# Side-chain swaps in a minibinder against a streptococcal DNA-binding protein

The target is a DNA-binding protein from Streptococcus, and the chain used here may be just one domain of it. The site is a mostly helical surface near its N-terminus, mixing hydrophobic and polar side chains.

Target sequence: MQRLEVYKNYQHLYDLRMAILLNLSTIYLYNQDRNMCKQICYTLLEDAKNKKSYDRLAICYVRIGICTDDSKLIQKGFSLLELTDETSMLAHLKKEVETYHQPKEI

The binder has 80 residues and faces the site with two helices.

Starting binder: MSEKIRRLAKVAYKRIMKKIDQELDEFDKAGREEVKKSKNPEEALKEVKEARKKAKRFAESQAAEFRRASQKIIRRAKKQ

Predicted complex (target, then binder):
Amino acid sequence: MQRLEVYKNYQHLYDLRMAILLNLSTIYLYNQDRNMCKQICYTLLEDAKNKKSYDRLAICYVRIGICTDDSKLIQKGFSLLELTDETSMLAHLKKEVETYHQPKEI
Amino acid sequence: MSEKIRRLAKVAYKRIMKKIDQELDEFDKAGREEVKKSKNPEEALKEVKEARKKAKRFAESQAAEFRRASQKIIRRAKKQ
């Protein structure tokens, strides 16, 4: 039992790493480095699934969708936030799409 | 956009360092409780000290990685 409590504190440091990765993905998105943003968001997505973090799930779906030009994935992220009544995050991610997802012409 | 990225990276780094201090304080609190509850406090203290050392090194390396990566992004953004 002693190691379980110490390992719970290691889990908090792993959560710190995920928060750092989230900030990096934001910076890569703003710099329009889609490949790096996408790669980081795949890692964050797996962690968000394991923790059932719906805000991070939606962030990852929307950002991967921006980075891969996948409107269905973007809408999946929006739908998740609508189902969980996260109106502030939904508005934020809609602004991200407007700013960083420029659909191909035609 | 380079200015916005630079400001974001600076704010994020400050928050990361503050969060590291907070998590290490929580680690120390949990470690003291583990030692108090242990039937072998001397062995528990040794394990907590080793875990604390690894936790600090891990957290600092993550912050350093963020700083290096963000500085690289800022330099590339200046060339655009």

All structures and binding outcomes here come from evaluating computer models, not from measurement. Each variant carries one swap and is compared with the reference, the best design up to that point. Swaps always refer to binder positions.

## E26D

E26D probably leaves predicted binding as tight as before. In the binder's first helix, E26 only grazes target N9, and the shorter aspartate has no lasting contact, so there seems little to lose. Binder K19 picks up target A19 without evident benefit, and the starting design remains the reference.

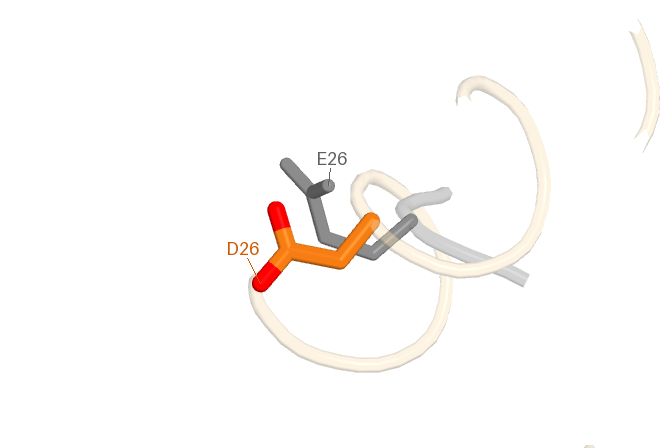
The E26D swap, with no target residue near enough to draw; close-ups show the old side chain in gray, the new in orange and target residues in blue. These views use one predicted model apiece and draw its polar contacts as dashes; the text goes by what most predictions agree on, which may be fewer bonds.

## E34S

Swap in E34S and the binder is predicted to behave much like the reference. E34, further along the first helix, lies against target E5, putting like charges together. Serine removes that repulsion but hardly reaches E5, so relief and lost packing may cancel. E34 stays.

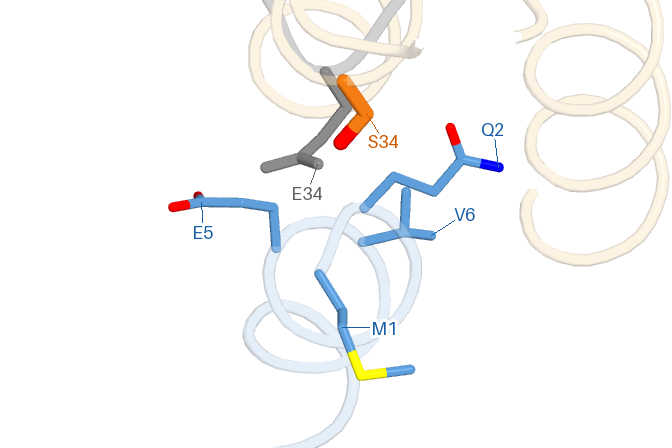
E34S beside target M1, Q2, E5 and V6.

## F58Y

Between the reference and the F58Y variant, the prediction favors neither. F58, on the second helix, rests on target L13 and R17. Tyrosine holds only L13, and binder Q62 also stops packing against R17. That packing looks dispensable, but the hydroxyl buys nothing, so F58 stays.

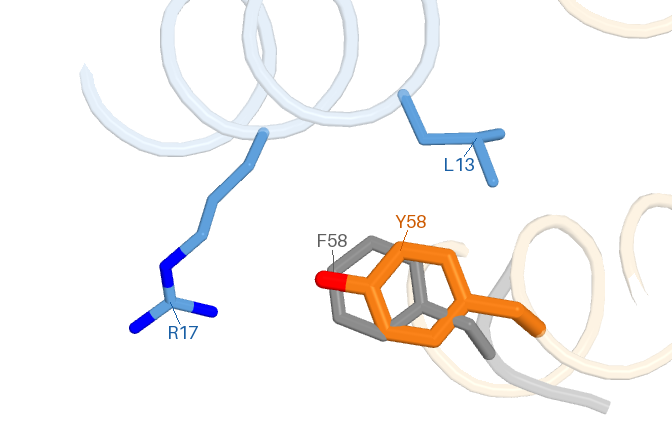
F58Y with target L13 and R17.

## L8F

The next change is L8F, and the predicted outcome is an improvement. L8 sits in the first helix against target T26, I27 and Y30. Phenylalanine keeps these and extends to target N23, while binder K4 gains a hydrogen bond to target Y100. The broad ring plausibly covers this patch more fully. This variant becomes the reference.

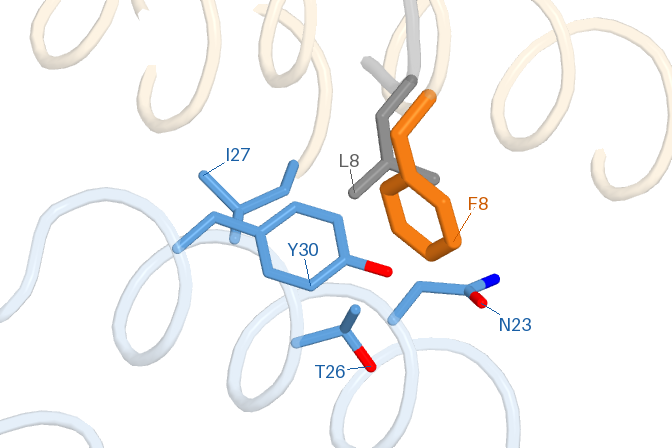
L8F among target N23, T26, I27 and Y30.

## S70F

Here we model S70F, and it appears to impair binding. S70, on the second helix, just brushes target I27, and phenylalanine finds no stable contact at all. The contacts do not explain the decline, though the ring may simply lack room. Serine is retained.

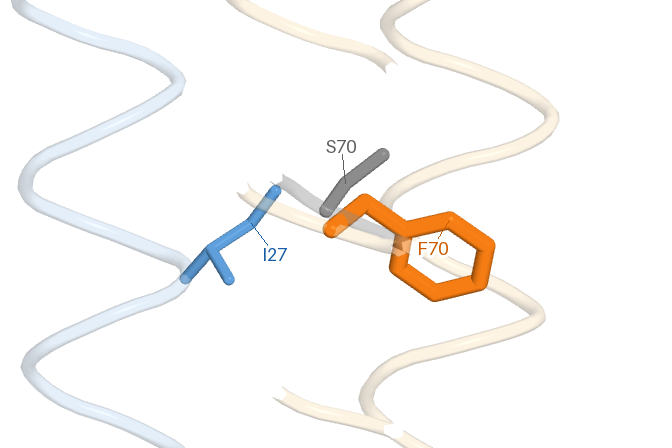
S70F near target I27.

## E47Q

When E47Q enters the reference, predicted binding is essentially unchanged. E47, in the second helix, pairs with target R3 in the starting model but now lies against target M1. Glutamine only skims target L4. These shifting partners suggest that the charge has no fixed role, and the swap is dropped.

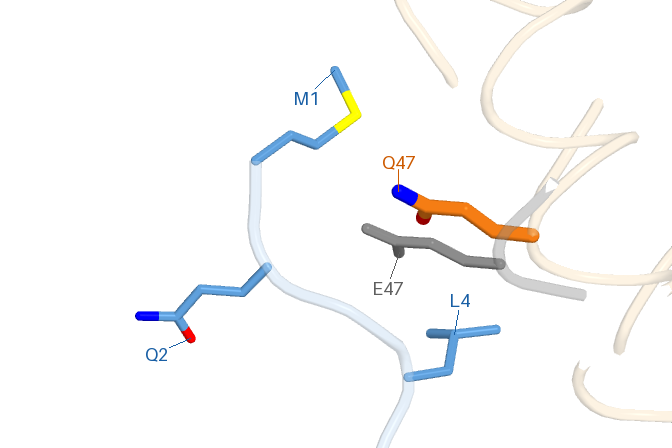
E47Q with target M1, Q2 and L4.

## F27H

F27H probably leaves the modeled grip on the target as it was. The first-helix phenylalanine leans on target N9, whereas the smaller, more polar histidine makes only a glancing contact with target H12. The ring apparently contributes little in this reference, which stands.

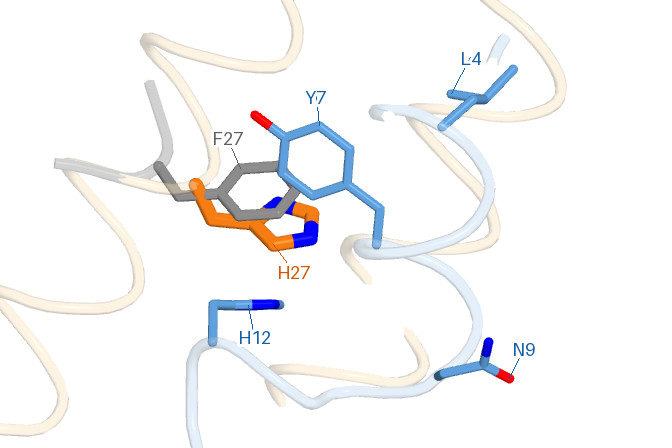
F27H with target L4, Y7, N9 and H12.

## I5Y

Swap in I5Y and we get a far weaker predicted binder. I5, early in the first helix, nestles against target Y30 and N31. Tyrosine loses both and merely grazes target Y100. Binder K4 also lets go of target Y30 and Y100, and binder F8 of target N23.

New contacts further along (binder I16, E23 and A44 with target N23, L16 and L4, respectively) do not compensate. I read this as a bulky ring unseating the end of the helix. I5 stays.

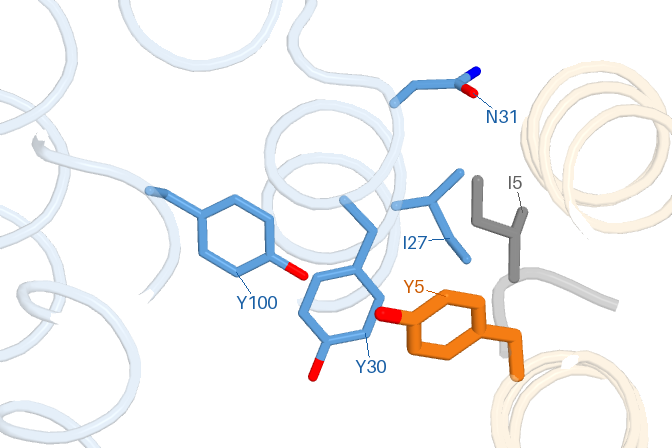
I5Y with target I27, Y30, N31 and Y100.

## F66V

Of the reference and the F66V variant, the reference is predicted to bind far better. F66 reaches from the second helix onto target I20, N23, L24 and I27, a largely hydrophobic patch. With valine the complex cannot be placed reliably, so its contacts are unknown. Presumably so short a side chain cannot span the patch, and F66 is kept.

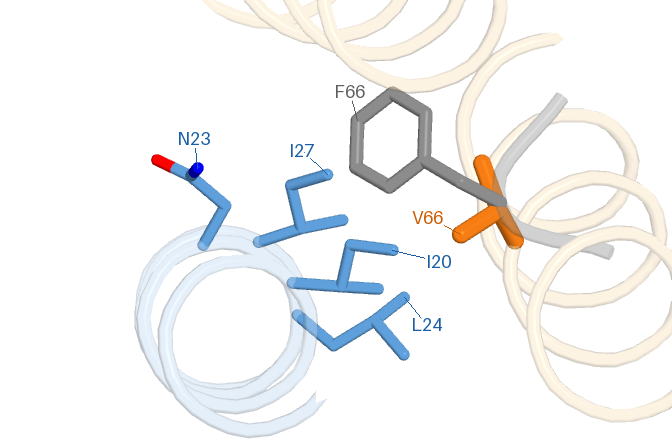
F66V facing target I20, N23, L24 and I27.

## F8M

Now the change is F8M, and the computed outcome is a steep decline. Methionine still meets target T26, I27 and Y30, but the contact with target N23 goes, as does the hydrogen bond from binder K4 to target Y100. Leucine lacks these too, which suggests that the ring's shape matters beyond hydrophobicity. F8 stays.

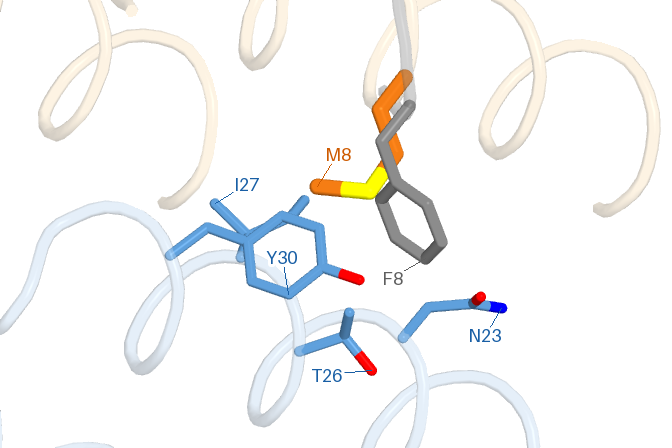
F8M among target N23, T26, I27 and Y30.

## E34D

Modeled next is E34D, which appears to enhance binding. Where glutamate crowds target E5 with a like charge, aspartate tucks against target L4 and E5 and hydrogen-bonds to the backbone of target E5 and V6.

Exposed amides at the start of a helix are good partners for a short carboxylate. Since serine removes the charge without helping, this cap-like geometry is the likelier source of the gain. The variant becomes the reference.

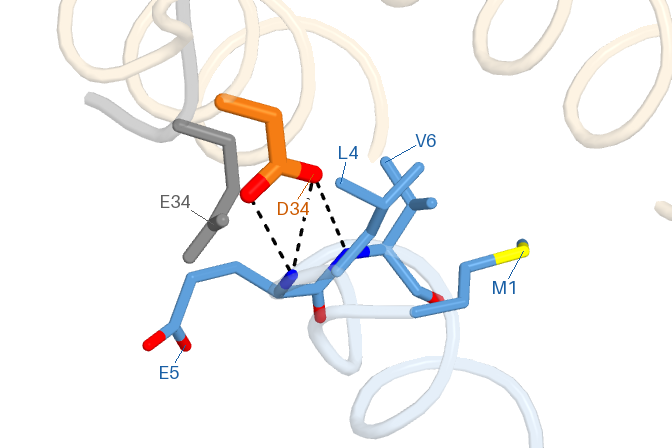
E34D beside target M1, L4, E5 and V6.

## K4W

With K4W introduced into the reference, predicted binding weakens. Near the binder's N-terminus, K4 lies along target Y30 and hydrogen-bonds to target Y100, while tryptophan settles against neither. A slender, flexible chain with a polar tip seems better suited to these tyrosines, so K4 remains.

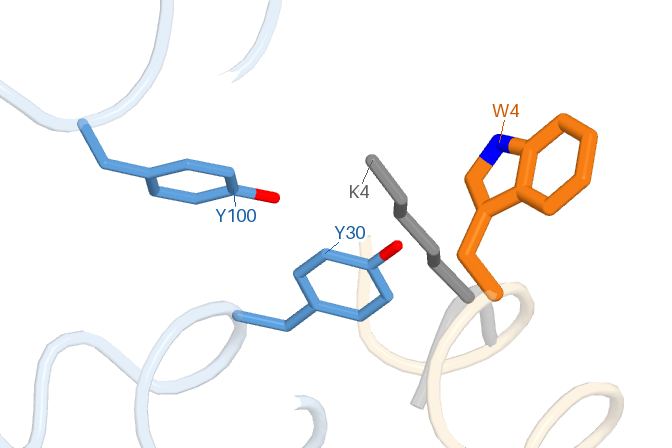
K4W with target Y30 and Y100.

## F27M

F27M probably makes no real difference to predicted binding. In the current reference, F27 covers target V6, N9 and Y10. Methionine gives up Y10, while binder A51 gains target V6. As with histidine, the position looks tolerant, and the reference is unchanged.

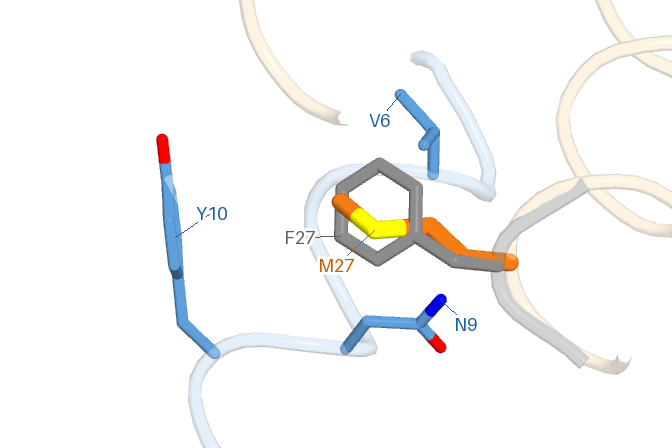
F27M with target V6, N9 and Y10.

## I5Y with D34 in place

Swap I5Y into the reference that now carries D34, and the predicted binder is much weaker. This time tyrosine keeps target Y30 and hydrogen-bonds to target Y100, but loses target N31. Binder K4 again loses both target tyrosines, and binder F8 loses target N23.

Binder E65, A69 and S70 gain target L24, Y28 and I27, respectively, yet the disturbance around position 5 apparently outweighs them. I5 is kept.

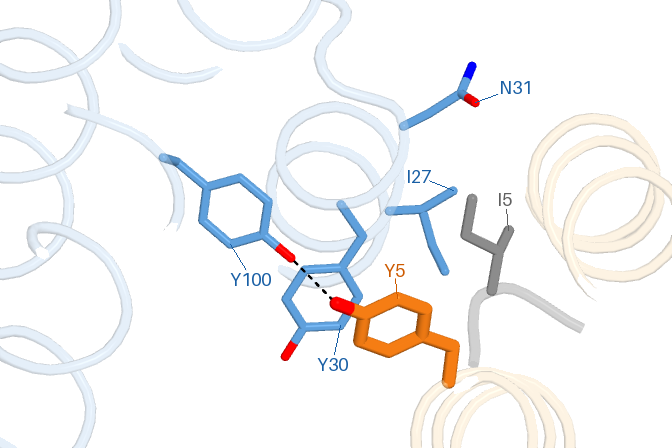
I5Y in the D34 background, with target I27, Y30, N31 and Y100.

## K19Y

Neither the reference nor the K19Y variant is predicted to be the better binder. Midway along the first helix, lysine and tyrosine both rest on target L16. The lysine's hydrocarbon stem presumably supplies all the packing needed, and K19 stays.

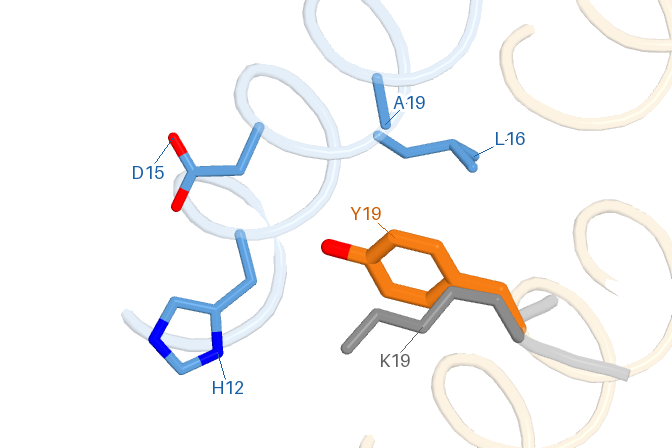
K19Y with target H12, D15, L16 and A19.

## E26P

The change here is E26P, and predicted binding declines. In this reference the backbone of E26 hydrogen-bonds to target N9. Proline loses that contact, and binder D34 no longer packs against target E5. Given the earlier tolerance of aspartate, I suspect proline distorts the helix. E26 is retained.

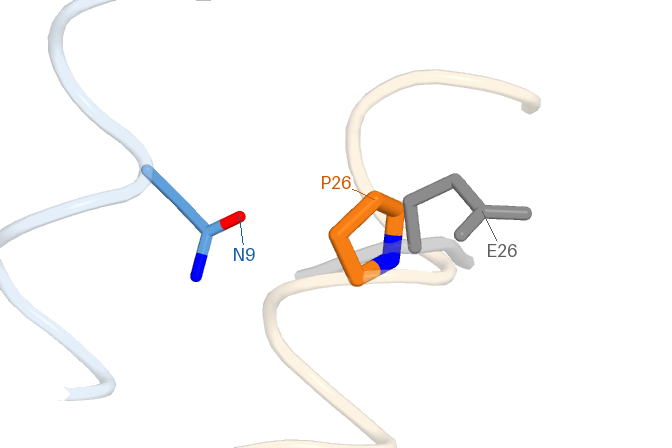
E26P near target N9.

## I73A

We model I73A, and it appears to leave binding unaffected. Late in the second helix, I73 touches target I27, Y28 and N31, while alanine keeps only N31. The contacts do not explain why this costs so little. With no gain, the reference keeps I73.

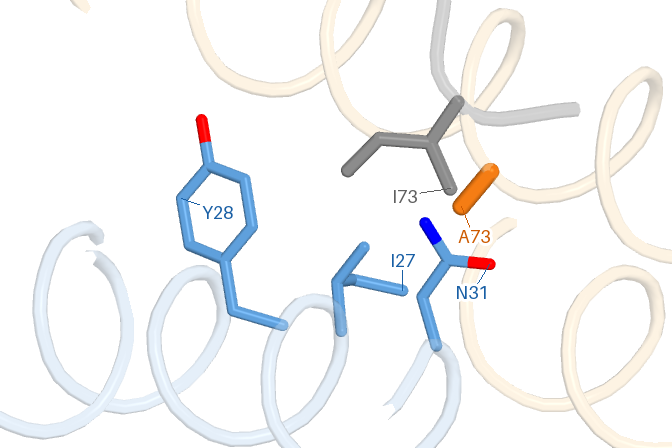
I73A with target I27, Y28 and N31.

## E23I

When E23I goes into the reference, predicted binding improves. E23, in the first helix, lies against target H12 and hydrogen-bonds to it. Isoleucine gives up the bond, keeps the packing and adds target L16. Binder E47 also gains target Y7, and binder A55 gains target L13.

Covering the leucine with a nonpolar side chain is plausibly worth more than the lost hydrogen bond. This variant becomes the reference.

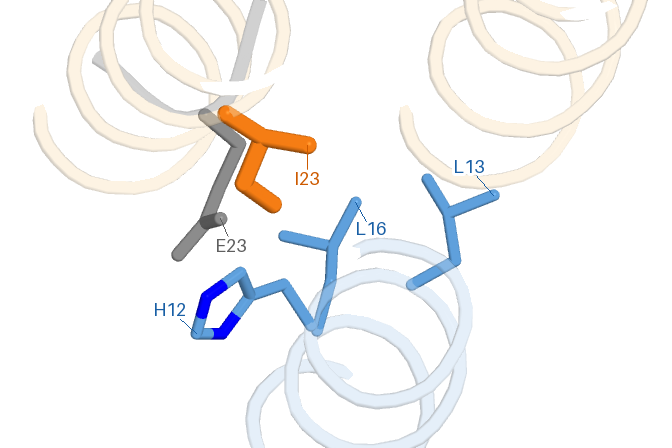
E23I with target H12, L13 and L16.

## I5D

I5D probably leaves the binder holding the target less tightly in the model. Aspartate keeps target Y30 but loses target N31. Binder K4 parts from target Y30 and Y100, and binder A12 from target N23. Together with the tyrosine results, this suggests that a compact hydrophobe seats this end of the helix best. The swap is discarded.

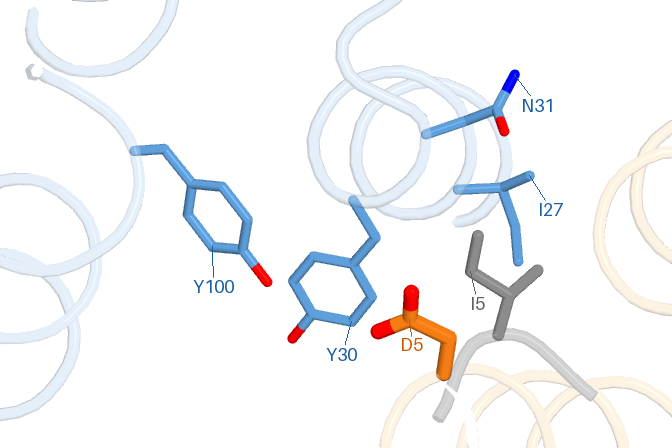
I5D with target I27, Y30, N31 and Y100.

## The final design

The best design carries L8F, E34D and E23I. It is predicted to bind far better than the starting binder, and its interface is modeled with confidence.

Final binder: MSEKIRRFAKVAYKRIMKKIDQILDEFDKAGREDVKKSKNPEEALKEVKEARKKAKRFAESQAAEFRRASQKIIRRAKKQ

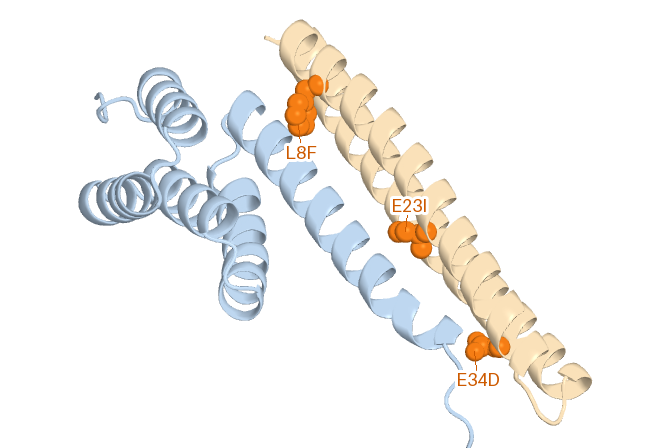
The final complex, with the target in pale blue, the binder in pale orange and side chains that differ from the start as orange spheres.

## What this target wants

The predictions favor phenylalanine at binder positions 8 and 66, covering the target surface from I20 to Y30. Beside them, they favor a compact hydrophobe at 5, against target Y30 and N31, and lysine at 4, reaching target Y100. Further along, they prefer isoleucine at 23, over target H12 and L16, and aspartate at 34, meeting the backbone of target E5 and V6.

Binder Q62 and E65 keep their polar contacts with target R17, though neither is tested by a swap. Positions 19, 27, 47, 58 and 73 tolerate the replacements tried.

The models argue against bulky rings at 4, 5 and 70, aspartate at 5, smaller or more flexible replacements for the rings at 8 and 66, and proline at 26. New contacts elsewhere do not rescue a variant that unsettles binder K4, I5 and F8.